Recognising a basic surface on the ribonuclease P protein

A surface rich in lysine and arginine poses a particular chemical problem: its charges sit on long, flexible side chains, and water competes for every polar group. This site on the bacterial ribonuclease P protein component mixes such residues with nonpolar patches and stretches of backbone, and a partner must accommodate them all at once.

Target sequence: MKFETLKRKSDFSRVIKEGSCKRDKYLTLYIFKKAETFGLVRIGLGVSKKIGGAVLRNRIKRVLREALRKVEIKSYNNLDILILVKLDIVTASFLEIKNKLEYSLNSFLTGQL

The starting binder is a helical miniprotein of 70 residues: PPGVSPEAFDRFMSAAEENGMDSEDAYSFLLIIIQDNELFAALMNDPEMLSDMMMVLSDFDPDEFGKDDQ

Folding the sequences together gives this model.
């Protein structure tokens, strides 16, 4: 999927405050649908410092971005998505991560209709 | 800080420490977050949401915070 980076702290706090939350073993997902009819998907990644140092956290973020580029979602517009990584992510394969992201995102979008 | 109970302060600062944030940065973020009373109340009533917020905040540094429009 195509997306831009969610960067502003006020946008992150808004997504947590007002978004829908889904939690699982590897990650927590917050999704906020903005009111505009057209727009882009923006995705923010959070990786706990408890997982490891900057090298490991940046590697995890790179894997997540690569997985997200391979995710297919049915229909989306103007979403802010926050993906927060749990410690257990280090045990997951790339395919497991991609499939969980795809399932969670499509499940949210189906429920939003 | 004004309007923050000692218990709420301890909860916030403990969550920040658990996510690897130093206390000076944690205090700076607290001063910003308490300006949104609804957000702060939600965080104090949901320990998992608080931990999630700390994870987000710990990925930013003070310089990035001042550039919220980027």
């Amino acid at each position: 999927m195509k997306f831009e980076t969610l960067k502003r702290k006020s946008d992150f706090s808004r997504v947590i405050k007002e978004g829908s939350c889904k939690r699982d073993k590897y990650l927590t997902l917050y999704i906020f649908k903005k009111a505009e009819t057209f727009g882009l998907v923006r995705i923010g990644l959070g990786v706990s410092k408890k997982i490891g140092g900057a090298v490991l956290r940046n590697r995890i973020k790179r894997v997540l971005r690569e997985a997200l580029r391979k995710v297919e979602i049915k229909s989306y517009n103007n979403l802010d998505i926050l993906i927060l990584v749990k410690l257990d992510i280090v045990t997951a394969s790339f395919l497991e991560i991609k499939n969980k992201l795809e399932y969670s995102l499509n499940s949210f979008l189906t429920g939003q209709l | 800080p004004p309007g923050v109970s000692p218990e709420a302060f301890d909860r916030f600062m403990s969550a920040a420490e658990e996510n690897g944030m130093d206390s000076e940065d944690a205090y700076s973020f607290l001063l910003i977050i308490i300006q949104d009373n609804e957000l702060f109340a939600a965080l104090m009533n949901d320990p998992e949401m608080l931990s999630d917020m700390m994870m987000v905040l710990s990925d930013f540094d003070p310089d990035e915070f001042g550039k919220d429009d980027q």

Its fourth helix lies across the site, with M53, M55 and V56 against nonpolar target residues, including F12, I16, L82 and L84. Binder E48 and D52 pair with target R23, binder D59 with target K61, and binder D36 and E38 with target K17. All structures and outcomes here are computed, not measured. Each design makes its swaps in the incumbent, the best binder so far, and is judged against it.

The binder bearing L39F is predicted to hold the target about as well as the incumbent. In the third helix, phenylalanine rests against target K17 just as leucine does, while binder E38 loses its salt bridge to that lysine. The ring brings no net gain, and leucine stays.

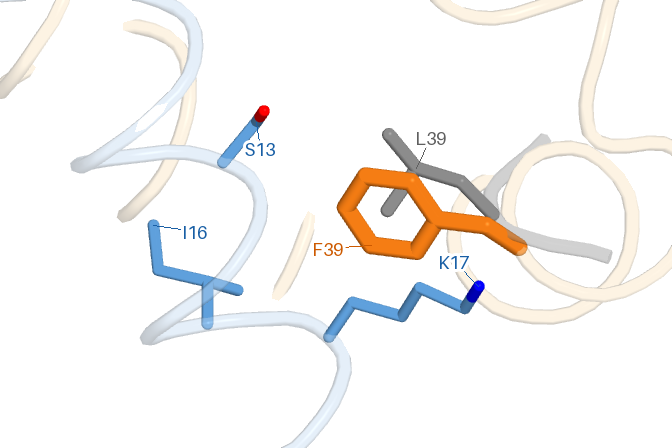
L39F beside target S13, I16 and K17, with the old side chain gray, the new one orange and target residues blue. Throughout, dashed lines are the polar contacts of just the one model drawn; some don't hold up in repeat predictions, and the text doesn't count them.

In a word, the forecast for F29Y+Q70E is neutral. Tyrosine in the second helix gives up phenylalanine's contact with target K9. At the chain's end, glutamine only grazes target R8 and glutamate finds no lasting partner. Both positions appear peripheral, and the incumbent stands.

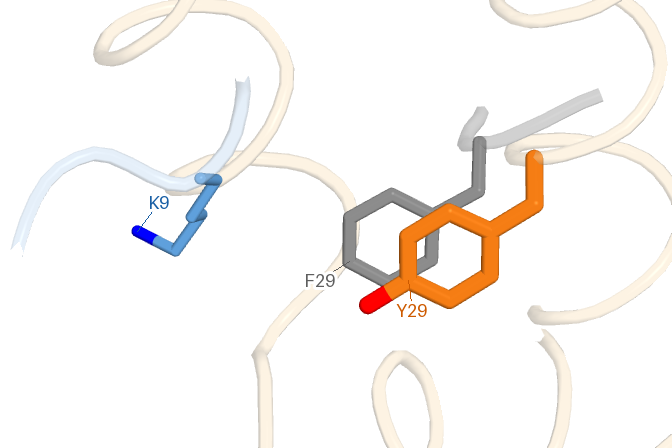
F29Y near target K9.

According to the model, D36R+D52S probably weakens binding severely. The swaps remove the loop aspartate paired with target K17 and the fourth-helix aspartate that pairs with target R23, hydrogen-bonds to Y30 and touches L84. No reliable bound arrangement emerges. Trading acids for a base and a short serine plausibly suits this cationic site poorly, though the blame cannot be divided.

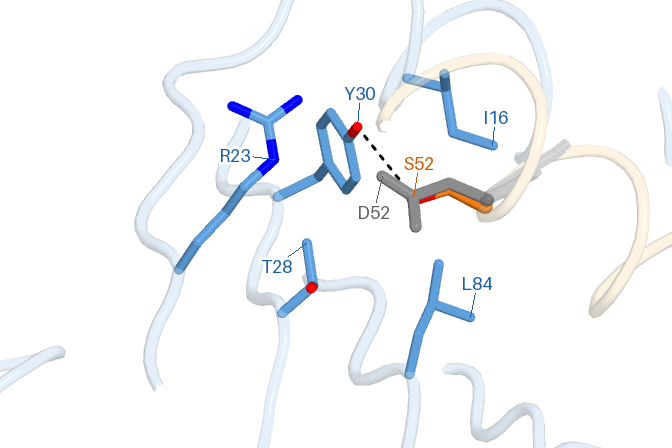
D52S among target I16, R23, T28, Y30 and L84.

Introduced together, F29A+D61F are a neutral change for predicted binding. Alanine loses the ring's contact with target K9, and binder loop position 61 makes no lasting contact with either side chain. The ring at 29 again seems dispensable, but neither swap is kept.

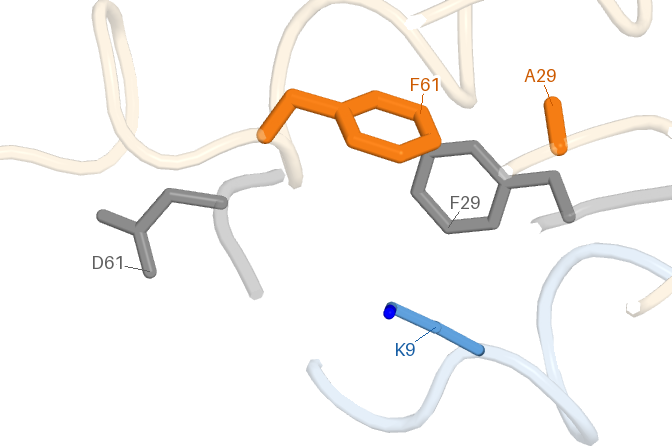
F29A and D61F, shown with target K9.

Were the binder to take on D52F+F60Q, the expected result would be a large loss of binding. Phenylalanine cannot reproduce the aspartate's bonds to target R23 and Y30, while glutamine replaces a loop ring that lies against target K9 and F12. The model cannot place this binder with confidence, and either mismatch could be responsible.

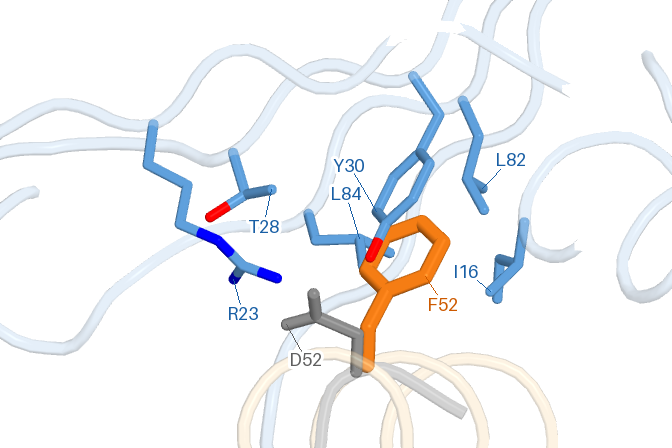
D52F, laid onto the earlier design's pose, with target I16, R23, T28, Y30, L82 and L84.

With L39T, the binder is predicted to grip less well than the incumbent. Threonine still touches target K17, so the contacts alone do not explain the loss. Being shorter, more polar and less suited to a helix than leucine, it may cover the lysine's hydrocarbon stem less effectively.

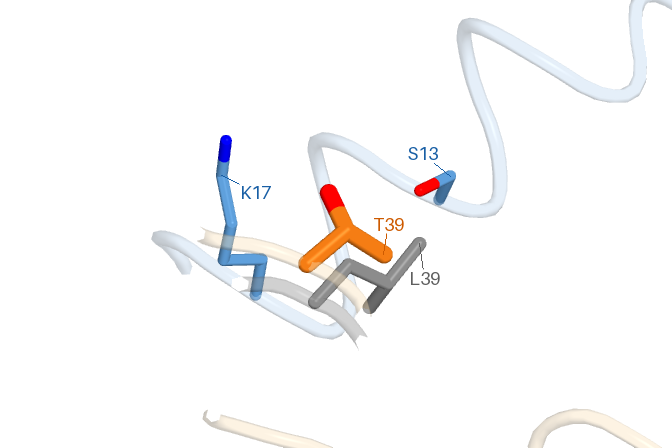
L39T beside target S13 and K17.

The computed verdict on V56W+D61W is worse. Binder V56 nestles among target F12, L82 and L84, whereas binder D61 has no regular partner. With both tryptophans present, the docking becomes uncertain. Crowding at 56 is the likelier cause, since another aromatic residue is tolerated at 61, but neither swap is tested alone.

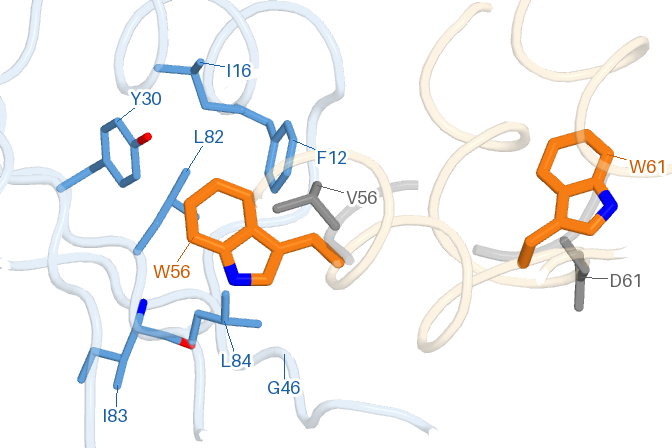
V56W and D61W, shown with target F12, I16, Y30, G46, L82, I83 and L84.

The model suggests that L39Y+V56T diminishes binding. Tyrosine keeps the contact with target K17, although the salt bridge from binder E38 disappears. Threonine retains target F12 and L82 but loses L84. It has nearly the shape of valine, so the cost may come from a hydroxyl in nonpolar surroundings, though the tyrosine could contribute too.

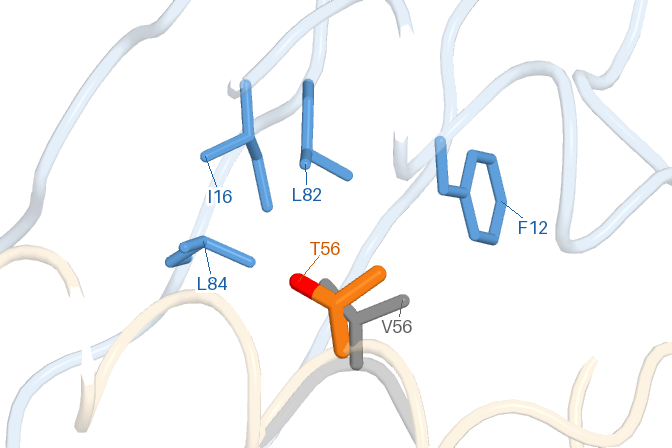
V56T among target F12, I16, L82 and L84.

In this binder, F29N+L39R is a predicted setback. The original residues lean on target K9 and K17, respectively, and their replacements leave no dependable model of the complex. Since position 29 has tolerated other changes, suspicion falls on the arginine, which would bring positive charge beside target K17.

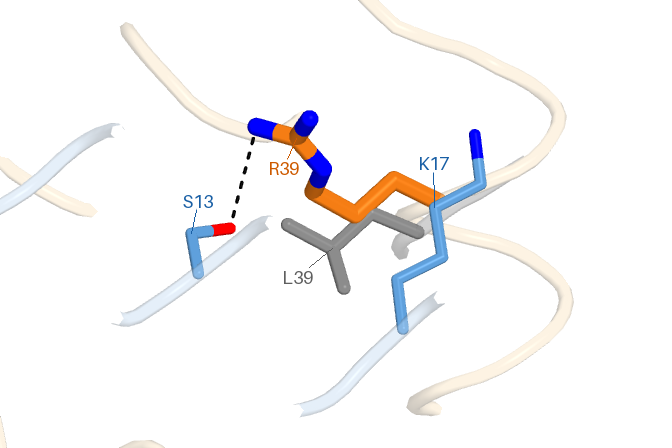
L39R beside target S13 and K17.

Adopting N19F would leave predicted binding essentially unchanged. Asparagine in the first helix brushes target K49 and K50, and phenylalanine merely brushes target K49. The extra nonpolar surface apparently finds little to cover, and the starting binder remains the incumbent.

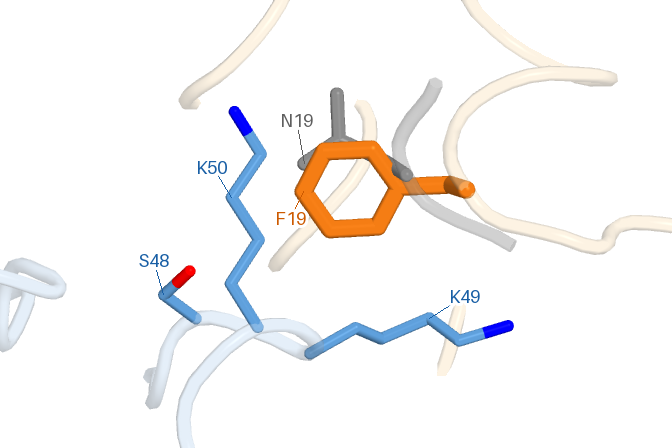
N19F near target S48, K49 and K50.

The binder bearing M49K is predicted to hold the target better than the incumbent. In the fourth helix, methionine's packing against target I16 gives way to a hydrogen bond from lysine to that residue's backbone. Elsewhere, binder N19 gains hydrogen bonds to target S48 and the backbone of target K49, while binder M53 and M55 lose touch with target S13 and V47, respectively. A positive charge can evidently suit this basic site, perhaps because it has a carbonyl to bind and the binder settles slightly differently. This design becomes the incumbent.

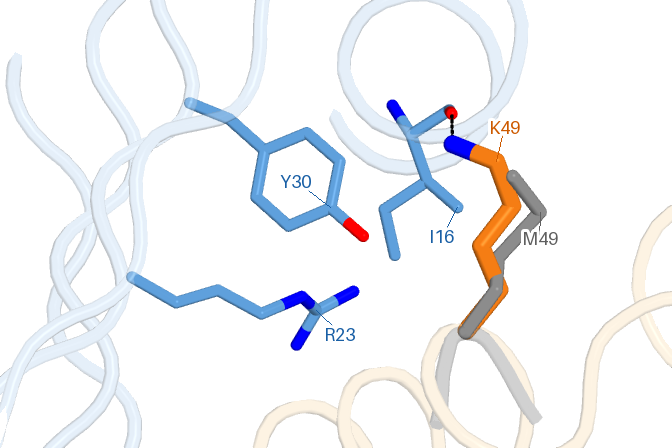
M49K with target I16, R23 and Y30.

Put briefly, the prediction for D59Q+D68N is better. At 59, in the fourth helix, glutamine exchanges the salt bridge to target K61 for a hydrogen bond, lies against target G46 and bonds to the backbone of target V47. Binder S58 now bonds to that backbone too. In the fifth helix, asparagine turns a glancing approach into a hydrogen bond to the target K7 backbone and packing on K9. Amides donate hydrogen bonds where carboxylates cannot, which may explain the joint gain. Both swaps are carried forward.

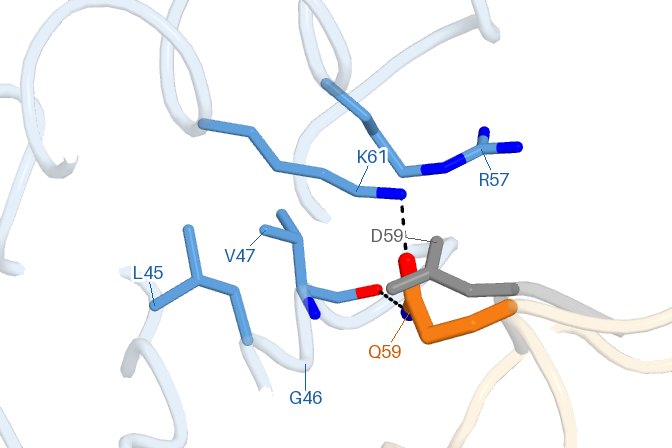
D59Q with target L45, G46, V47, R57 and K61.

By the model's account, K49M+Q59R probably weakens binding sharply. Methionine returns to packing on target I16 without the backbone bond. Arginine reaches target F12 and the L45 backbone, but abandons V47 and brings like charge close to target K61. Binder N19 and S58 also lose backbone bonds. New contacts, including binder F60 on target K9, apparently cannot offset the repulsion and the disrupted network.

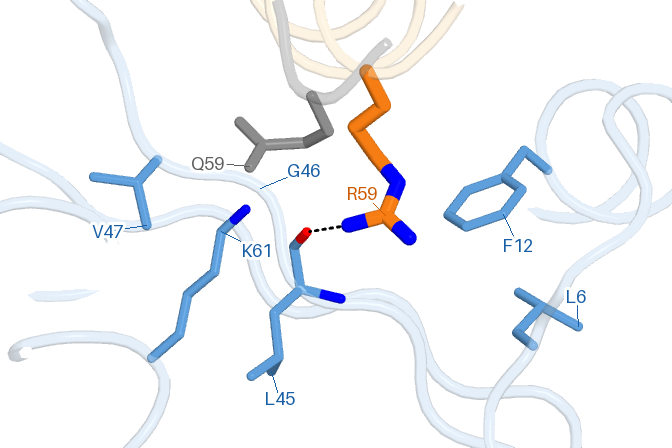
Q59R with target L6, F12, L45, G46, V47 and K61.

Introduced into the incumbent, L39F+S58A is a major setback for predicted binding. Phenylalanine touches target I16 as well as K17, but alanine loses both serine's bond to the target V47 backbone and its packing on target K49. Binder N19 and D69 lose their bonds to the backbone of target K49 and S10, respectively. L39F alone is neutral in the starting binder, which points to the loss of serine without proving it.

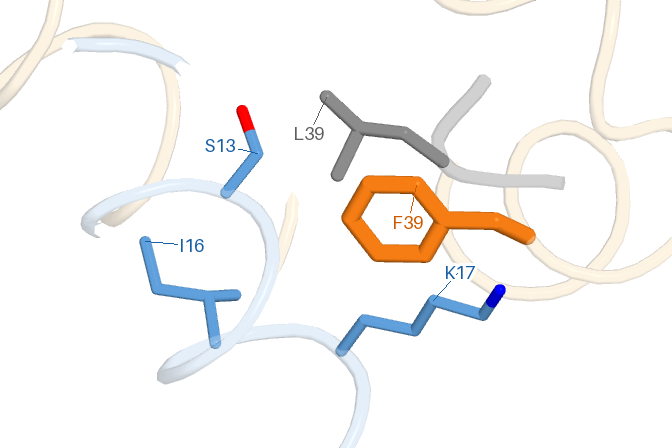
L39F beside target S13, I16 and K17.

Were the binder to acquire L39F+A42M, an improvement in binding would be expected. Phenylalanine now spans target S13, I16 and K17, and methionine, a helical turn away, reaches K17 where alanine makes no lasting contact. Binder I32, K49 and N68 add packing on target K9, I16 and K7, respectively. The larger side chains plausibly cover this patch together, although methionine is never tested alone. The pair joins the incumbent.

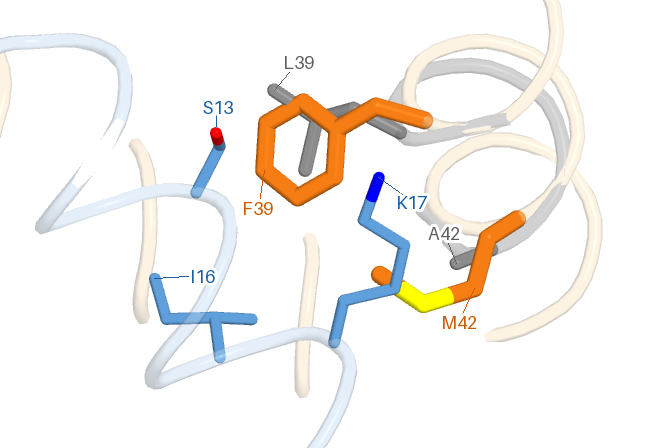
L39F and A42M with target S13, I16 and K17.

With D52N+F65W, the binder is predicted to hold about as well as the incumbent. Asparagine loses the salt bridge to target R23 but keeps the bond to Y30 and the packing on Y30 and L84. Tryptophan in the fifth helix extends from target K9 to F12. Binder G66 and N68 gain bonds to target K9, while binder S58 loses its bond to target V47. Gains may cancel losses, so neither that bond nor the charge at 52 appears indispensable. The incumbent stays.

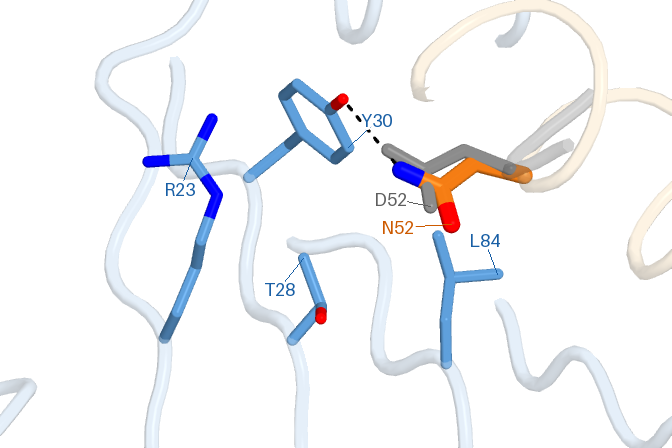
D52N with target R23, T28, Y30 and L84.

The best design overall carries L39F+A42M+M49K+D59Q+D68N. Its interface is modelled with confidence, and it is predicted to bind far better than the start.

Final sequence: PPGVSPEAFDRFMSAAEENGMDSEDAYSFLLIIIQDNEFFAMLMNDPEKLSDMMMVLSQFDPDEFGKNDQ

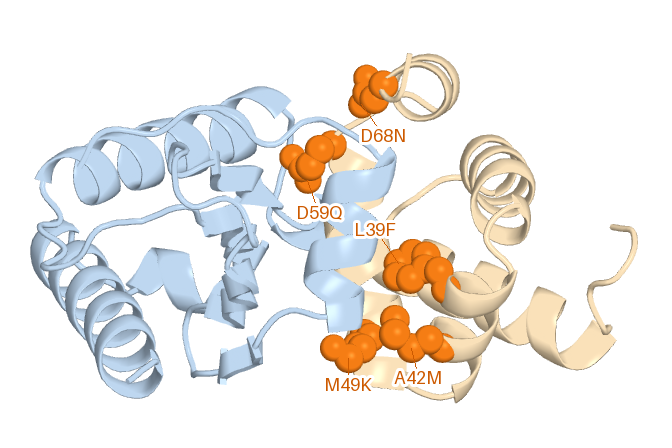
The final complex, with the target pale blue, the binder pale orange and side chains that differ from the start as orange spheres.

The predictions favor a binder whose fourth helix combines close nonpolar fit with well-placed hydrogen bonds. Binder position 56 suits a compact hydrophobe such as valine against target F12 and L82, with M53, M55 and F60 packing nearby. Position 52 suits aspartate, or possibly asparagine, able to bond to target Y30. Target backbone offers further anchors: I16 for lysine at binder position 49, V47 for serine at 58 and glutamine at 59, and K7 for asparagine at 68. Phenylalanine at 39 with methionine at 42 covers the patch around target K17, while positions 29, 61 and 70 seem to contribute little.

The same predictions argue against threonine at 39 and, on the evidence of paired swaps, against bulk or polarity at 56, serine or phenylalanine at 52, alanine at 58, and arginine facing target K17 or K61. Basic as this surface is, added negative charge is not what improves the modelled binding. The gains accompany hydrogen bonds to its backbone and fuller packing against its side chains.